Q: The target is ribosomal RNA large subunit methyltransferase H from Clostridia.

Target sequence: MVGVKFITLGTLKEQYLREAAAEYEKRLSAFCKIQIIQLKEEKLPDSPTDGEIEKALEREAEKVMAEIPPRAYKIAMCVEGKQLSSEELAQKLGEISERYGEVCFIIGSSHGLSDKVKKACDARISVSKLTFPHQLMRVLLLEAVYRGFNILKGTKYHK

Starting minibinder: SSEVRPKNGETPEEVAEEVFREVDEVLAARGEPPDYAAPGSPAEELLGILFEERMVEYGEEGEFDTREEFERFMYEQFKAVWELYKERRRAAAQ

Predicted structure:
């Protein structure tokens, strides 16, 4: 059973977001060994300078890098990443399962991910043309991965 | 009470109902049941696709004056869709 790890920064602030995330985590457990790691966002003032943002991203990068499994296929979720259809994501999950046995998705804070983290990853992926707000992006990624496993494993289940 | 709305005045609940109506119509045209109780069903799959497409359309059509208003609407829209989805799952399971 393939391992799927999500490294996330910050919390889901609303109950409906936590409910949705928990539902898809539960469903994903039928397809994979799922783990969600929630790391603390670095605090920033209300109108942070570029330098303050960069330092926060560097501190977050240290925590993220410590949680990345060394042998997993590593995917940075970012707006400049390649957009995949549901079918393309399903194919990628299948290839990763066969070659690596584990995939690690990394979701940044509201200010994104450091270049250090992105450069350490094997791929950069975007879930949509539209940049969704950070917390919603986390829930939608769980849903997208769940849909990918359904396509991969459930092709005879639906039409 | 300061609910954010697109310029056309629709509420998140009205938009959610429109998305579900479109799902039901597409499935009916394909001869497929709107079965939300089965995880990974065609209804669930189409719901996710149409939700995302609708949010892209709102962003591209300039329905909001600021990014912050659009982000708040996206959260409220997802909440409305999630609540209606849970209701549809309960109804389908009975």
């Amino acid at each position: 059973m393939v391992g799927v790890k999500f490294i996330t920064l910050g919390t889901l602030k609303e109950q409906y977001l936590r409910e949705a995330a928990a539902e898809y985590e539960k469903r994903l457990s039928a397809f994979c060994k799922i783990q969600i790691i929630q790391l603390k966002e670095e605090k920033l003032p209300d109108s942070p300078t570029d330098g303050e943002i960069e330092k926060a991203l560097e501190r977050e990068a240290e925590k993220v890098m410590a949680e990345i499994p060394p042998r997993a296929y590593k995917i940075a979720m970012c707006v400049e990443g390649k957009q995949l259809s549901s079918e393309e994501l399903a194919q990628k999950l299948g290839e990763i399962s066969e070659r690596y046995g584990e995939v690690c998705f990394i979701i940044g804070s509201s200010h994104g991910l450091s270049d250090k983290v992105k450069k350490a990853c094997d791929a950069r992926i975007s879930v949509s043309k539209l940049t969704f707000p950070h917390q919603l992006m986390r829930v939608l990624l769980l849903e997208a991965v769940y849909r990918g496993f359904n396509i991969l494993k459930g092709t005879k289940y639906h039409k | 009470s300061s609910e954010v709305r697109p310029k056309n005045g629709e509420t998140p609940e009205e938009v959610a109902e429109e998305v579900f109506r479109e799902v039901d119509e597409v499935l009916a045209a394909r001869g497929e049941p709107p079965d939300y109780a089965a995880p990974g069903s065609p209804a669930e799959e189409l719901l996710g696709i149409l939700f995302e497409e609708r949010m892209v359309e709102y962003g591209e059509e300039g329905e909001f004056d600021t990014r912050e208003e659009f982000e708040r609407f996206m959260y409220e829209q997802f909440k409305a869709v999630w609540e209606l989805y849970k209701e549809r799952r309960r109804a389908a399971a009975q």

A: All structures and binding effects here are computed predictions, not measurements.

Q: Do the binder substitutions Y75M and F78H, made together, affect binding?

A: They seem to: predicted binding weakens greatly. In helix 3, M75 loses Y75's backbone hydrogen bond to target Y16 and its packing against Q135. H78 hydrogen-bonds to target Y16 and E143 but gives up F78's contacts with L17, A20 and V139. Polar bonds apparently cannot replace that hydrophobic packing, though neither substitution can be blamed alone.

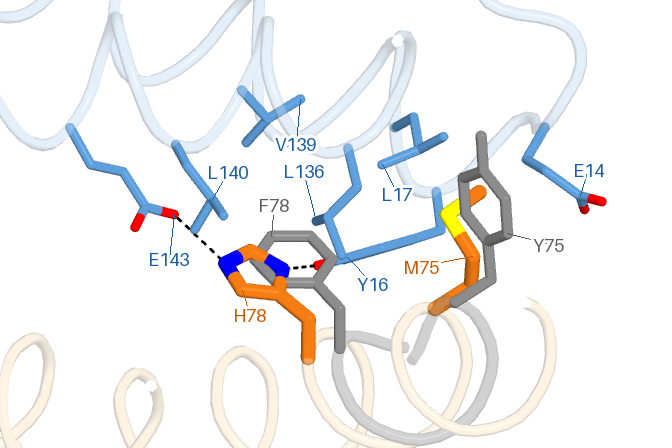
Y75M and F78H near target Y16, L17, L136 and E143, with old side chains gray, new ones orange and target residues blue. These views use one predicted model apiece and draw its polar contacts as dashes; some don't hold up in repeat predictions, and the text doesn't count them.

Q: Would W82R make a stronger or a weaker candidate?

A: Much weaker, by prediction. W82 in helix 3 lies against target E19, A20 and E23 and hydrogen-bonds to E19. Arginine might seem suited to those acids, but the design has no reliable pose, suggesting that the ring matters more than charge.

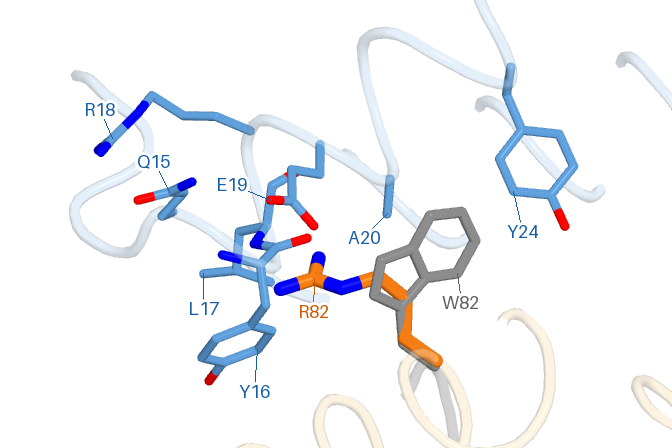
W82R overlaid on the earlier pose, near target Y16, E19 and A20.

Q: True or false: G48F binds less tightly than the reference, still the starting design.

A: False; it is predicted to bind more tightly. G48 in helix 2 only grazes target R147, whereas phenylalanine rests against Y24 and E143, probably filling empty space. Binder E44 also gains contact with target Y24, and binder I49 with target R147. This design becomes the reference.

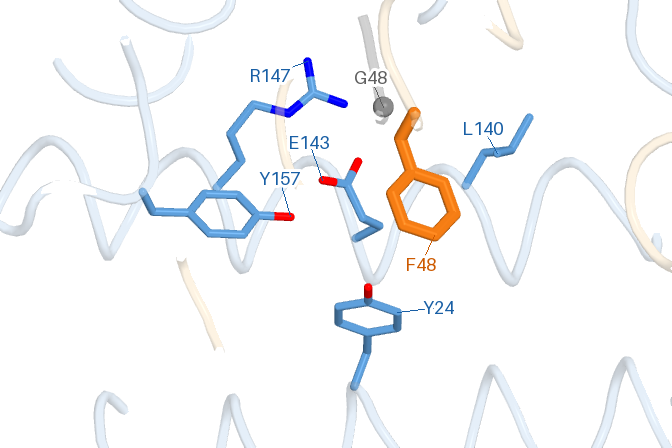
G48F among target Y24, L140, E143 and R147.

Q: With Y75Q and F78L, would the binder hold on more firmly?

A: No, far less firmly in the prediction. Q75 keeps the backbone hydrogen bond to target Y16 but loses L17, P133 and Q135. L78 no longer reaches target L17, A20 or V139. Leucine is still hydrophobic, so this pair of positions may need the breadth of aromatic rings.

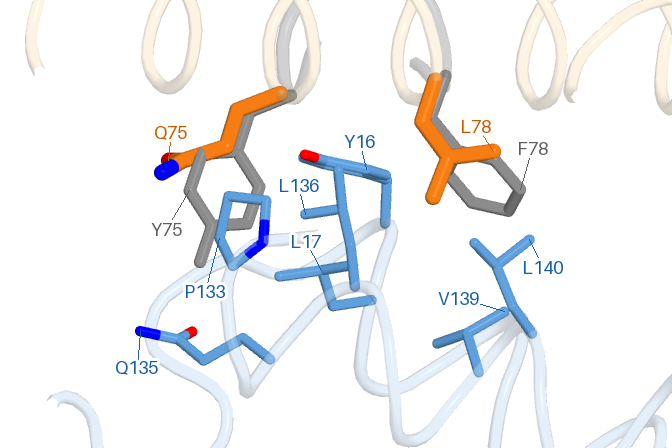
Y75Q and F78L near target Y16, L17, P133 and L136.

Q: Tell me whether P39M affects binding.

A: It doesn't appear to; predicted binding is about the same. Proline and methionine both touch target R27 from this binder loop, so the longer side chain adds no new partner.

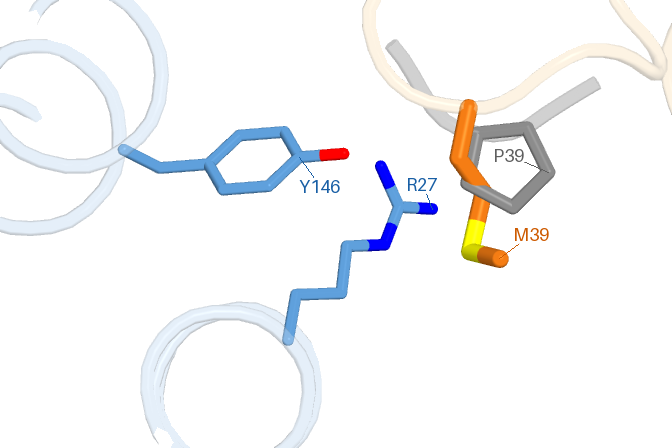
P39M beside target R27 and Y146.

Q: Is a design with E45L and W82Y stronger or weaker?

A: Neither; it is modelled as equivalent. In helix 2, L45 gives up hydrogen bonds to target H158 and K159 while adding packing against Y146 and N150. Y82 keeps only target A20 among tryptophan's partners, and binder R30 and L46 gain contact with target Y157. Gains may offset losses, and neither substitution is kept.

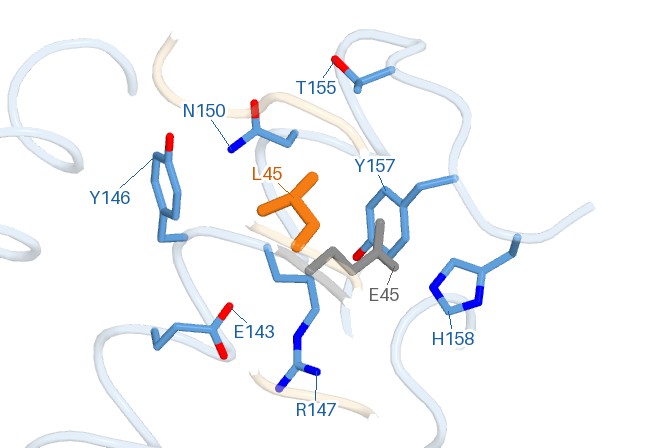
E45L near target Y146, R147, N150 and Y157.

Q: True or false: E60Q with F70M binds less tightly than the reference.

A: False; computed binding is roughly equal. Q60 in helix 2 loses the salt bridge to target K129, while M70 in helix 3 touches target L130 as phenylalanine does. Some contacts elsewhere also lapse. Neither that bridge nor that ring appears essential.

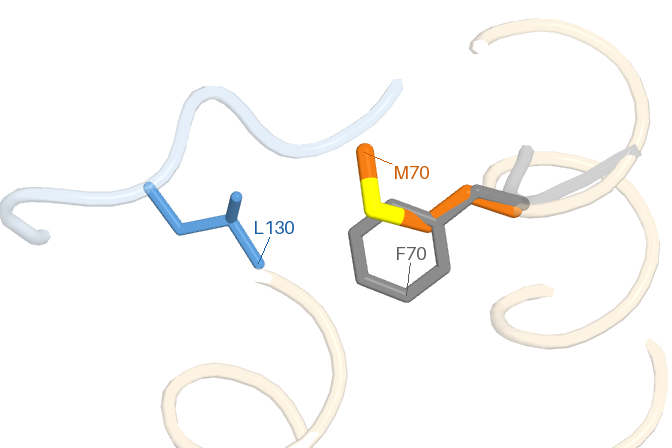
F70M beside target L130.

Q: Would E44K with F78N give a firmer hold?

A: No, a far looser one is predicted, with no dependable pose. E44 in helix 2 forms a salt bridge with target R27, which lysine would probably repel. Asparagine also seems a poor match for the hydrophobic target patch around F78. Either could be responsible.

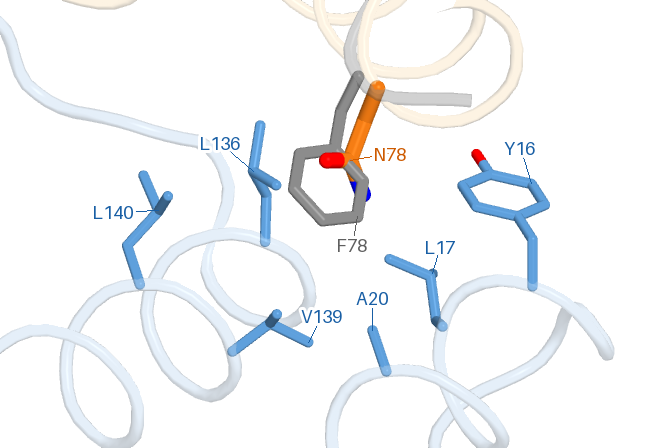
F78N overlaid on the earlier pose, near target Y16, L17, L136 and V139.

Q: Do R30Y and F51D together change binding?

A: They seem to: predicted binding drops sharply, and the binder's placement becomes uncertain. In the reference, R30 in helix 1 hydrogen-bonds to the backbone of target K159, and F51 in helix 2 touches target L140. Tyrosine may forfeit that bond, while aspartate would put a charge against a nonpolar surface.

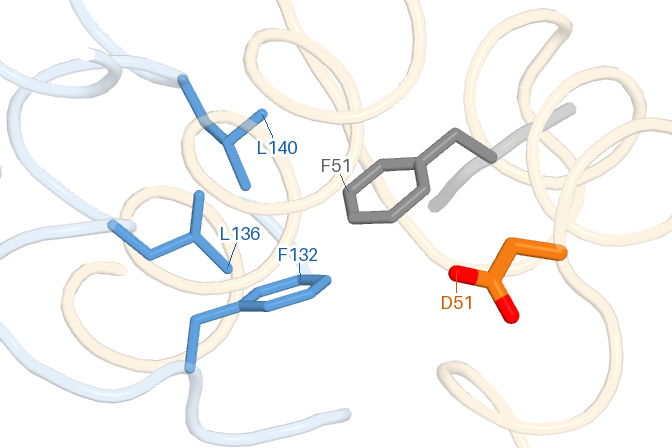
F51D overlaid on the earlier pose, near target F132, L136 and L140.

Q: Would R30A alone be stronger or weaker?

A: Much weaker, the prediction says. Alanine loses the bond to target K159 and makes no lasting contact. The binder shifts, with its E44 losing packing against target Y24 and its V56 leaving target K129 and L130. Arginine may therefore help hold the overall orientation.

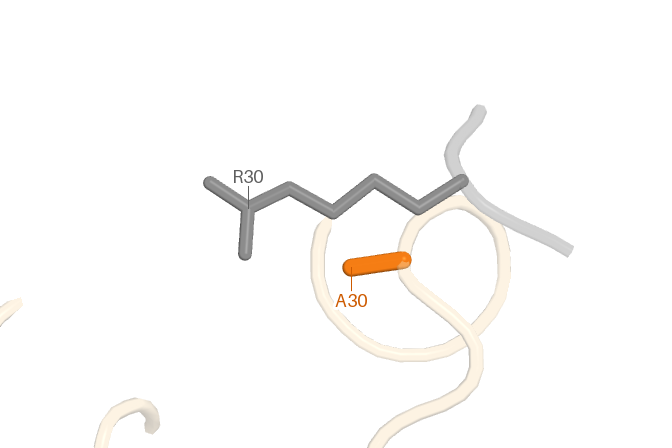
R30A with the old binder overlaid on the new pose and no target residue near enough to draw.

Q: True or false: V56T binds less tightly than the reference.

A: False; expected binding is about equal. At this helix 2 position, threonine keeps valine's contact with target K129 but loses L130. A similarly shaped, more polar side chain seems tolerated.

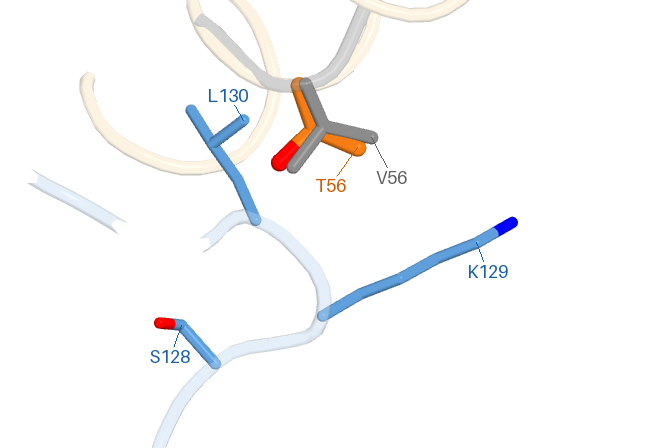
V56T near target S128, K129 and L130.

Q: With P42G, would the binder grip more firmly?

A: No, about as firmly as before, by prediction. P42 in helix 2 only brushes target K156, Y157 and K159, and glycine still skims K156 and Y157. There seems to be little to lose.

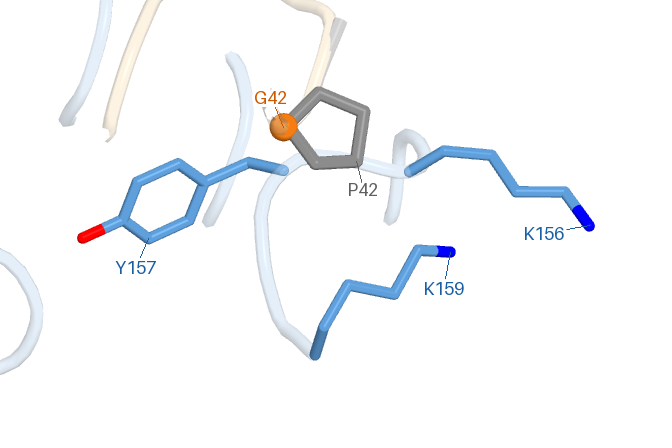
P42G near target K156, Y157 and K159.

Q: Tell me whether E32S with F51Y affects binding.

A: It seems to: modelled binding is far weaker, with no trustworthy pose. Binder loop residue E32 has no persistent target contact in the reference, while F51 rests on target L140. Burying tyrosine's hydroxyl could be costly, which fits the design containing F51D, but neither design isolates position 51.

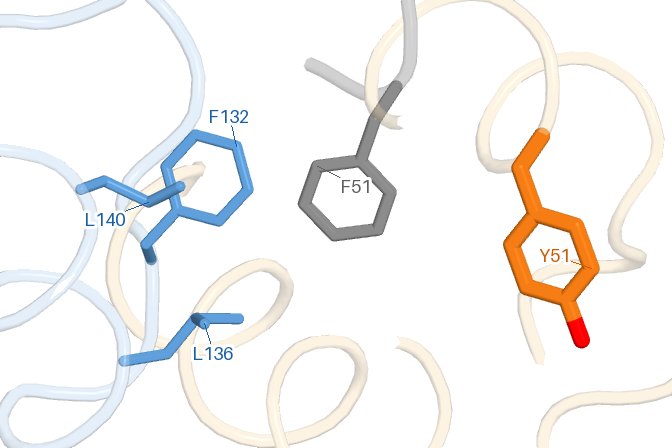
F51Y overlaid on the earlier pose, near target F132, L136 and L140.

Q: Is E44R a stronger or a weaker candidate?

A: Far weaker in the prediction, and no clear pose emerges. E44 pairs with target R27, hydrogen-bonds to Y24 and touches Y157. Reversing its charge probably turns attraction to R27 into repulsion, and this time no other substitution shares the blame.

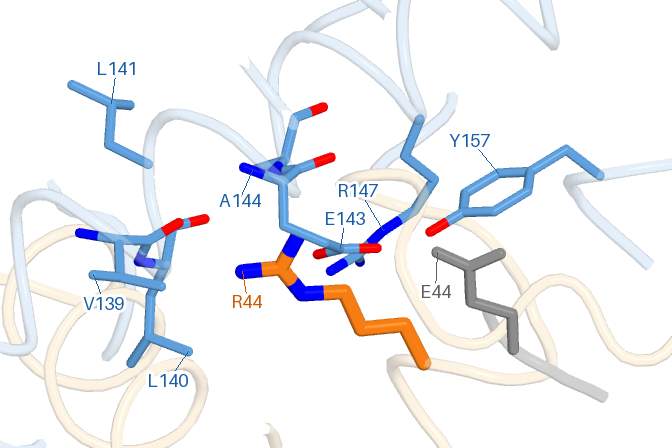
E44R overlaid on the earlier pose, near target E143, R147 and Y157.

Q: True or false: S41A with E83P binds less tightly than the reference.

A: True; predicted binding is much weaker, without a credible pose. Binder loop residue S41 hardly meets target Y157, and binder E83 sits near the like-charged target E19, so the contacts don't explain this. Proline may disrupt helix 3 next to W82, though S41A could contribute.

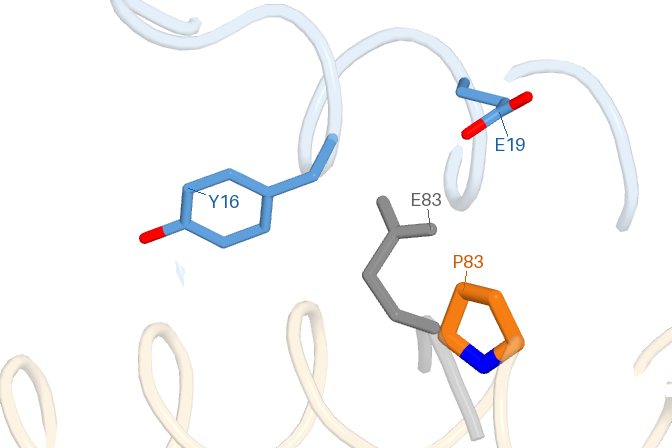
E83P overlaid on the earlier pose, near target Y16 and E19.

Q: Would E44D with E52I hold the target more firmly?

A: Yes, more firmly, as predicted. D44 keeps the salt bridge to target R27 but loses Y24 and Y157. I52, also in helix 2, retains packing against target F132 and L140, shedding both a salt bridge to R147 and a likely repulsion from E143. Binder E45 now pairs with target R147, binder F48 reaches target V139, and binder F51 meets target F132, although binder P39, G40 and M74 lose contacts. A nonpolar residue plausibly suits the patch at position 52, but the credit belongs to the pair, and both are kept.

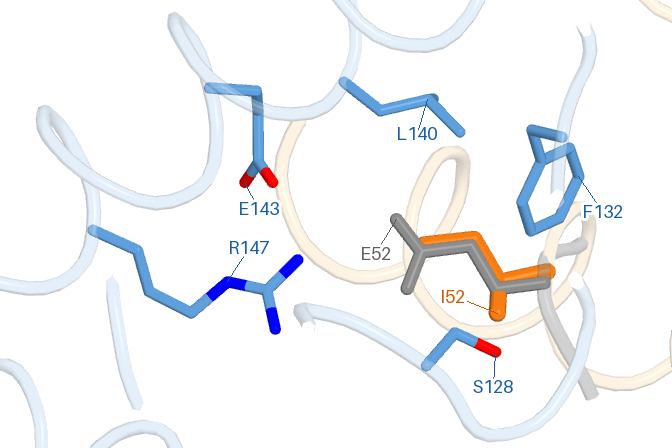
E52I among target F132, L140, E143 and R147.

Q: Which design is best overall?

A: The one carrying G48F, E44D and E52I. It is predicted to bind far better than the start, with a confidently modelled interface.

Final sequence: SSEVRPKNGETPEEVAEEVFREVDEVLAARGEPPDYAAPGSPADELLFILFIERMVEYGEEGEFDTREEFERFMYEQFKAVWELYKERRRAAAQ

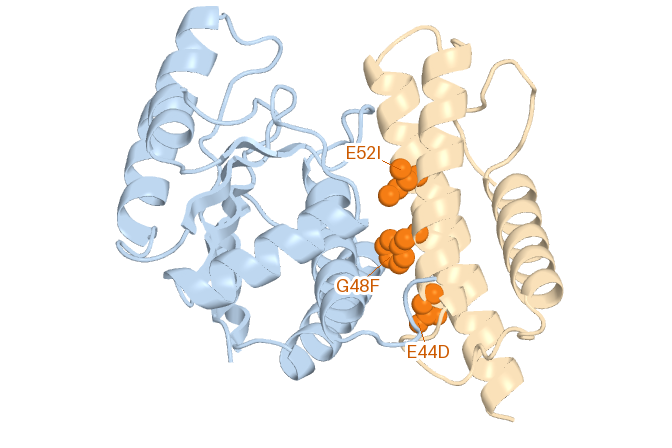
The final complex, with the target pale blue, the binder pale orange, and E44D, G48F and E52I as orange spheres.

Q: What does this target want from a binder?

A: The predictions favor a broad hydrophobic face on helices 2 and 3. Large aromatics at binder positions 75, 78 and 82 cover target Y16, L17, A20, P133 and L136. Binder F48, F51 and I52 cover target Y24, F132, V139 and L140. Around that face, they favor an acid at binder position 44 opposite target R27, and arginine at position 30 near target K159. Binder positions 39, 42, 56, 60 and 70 tolerate the substitutions tried.

They disfavor arginine at 44 or 82 and alanine at 30. From paired substitutions, and so less certainly, they also argue against smaller or more polar residues at 75 and 78, polar groups at 51, and proline within helix 3.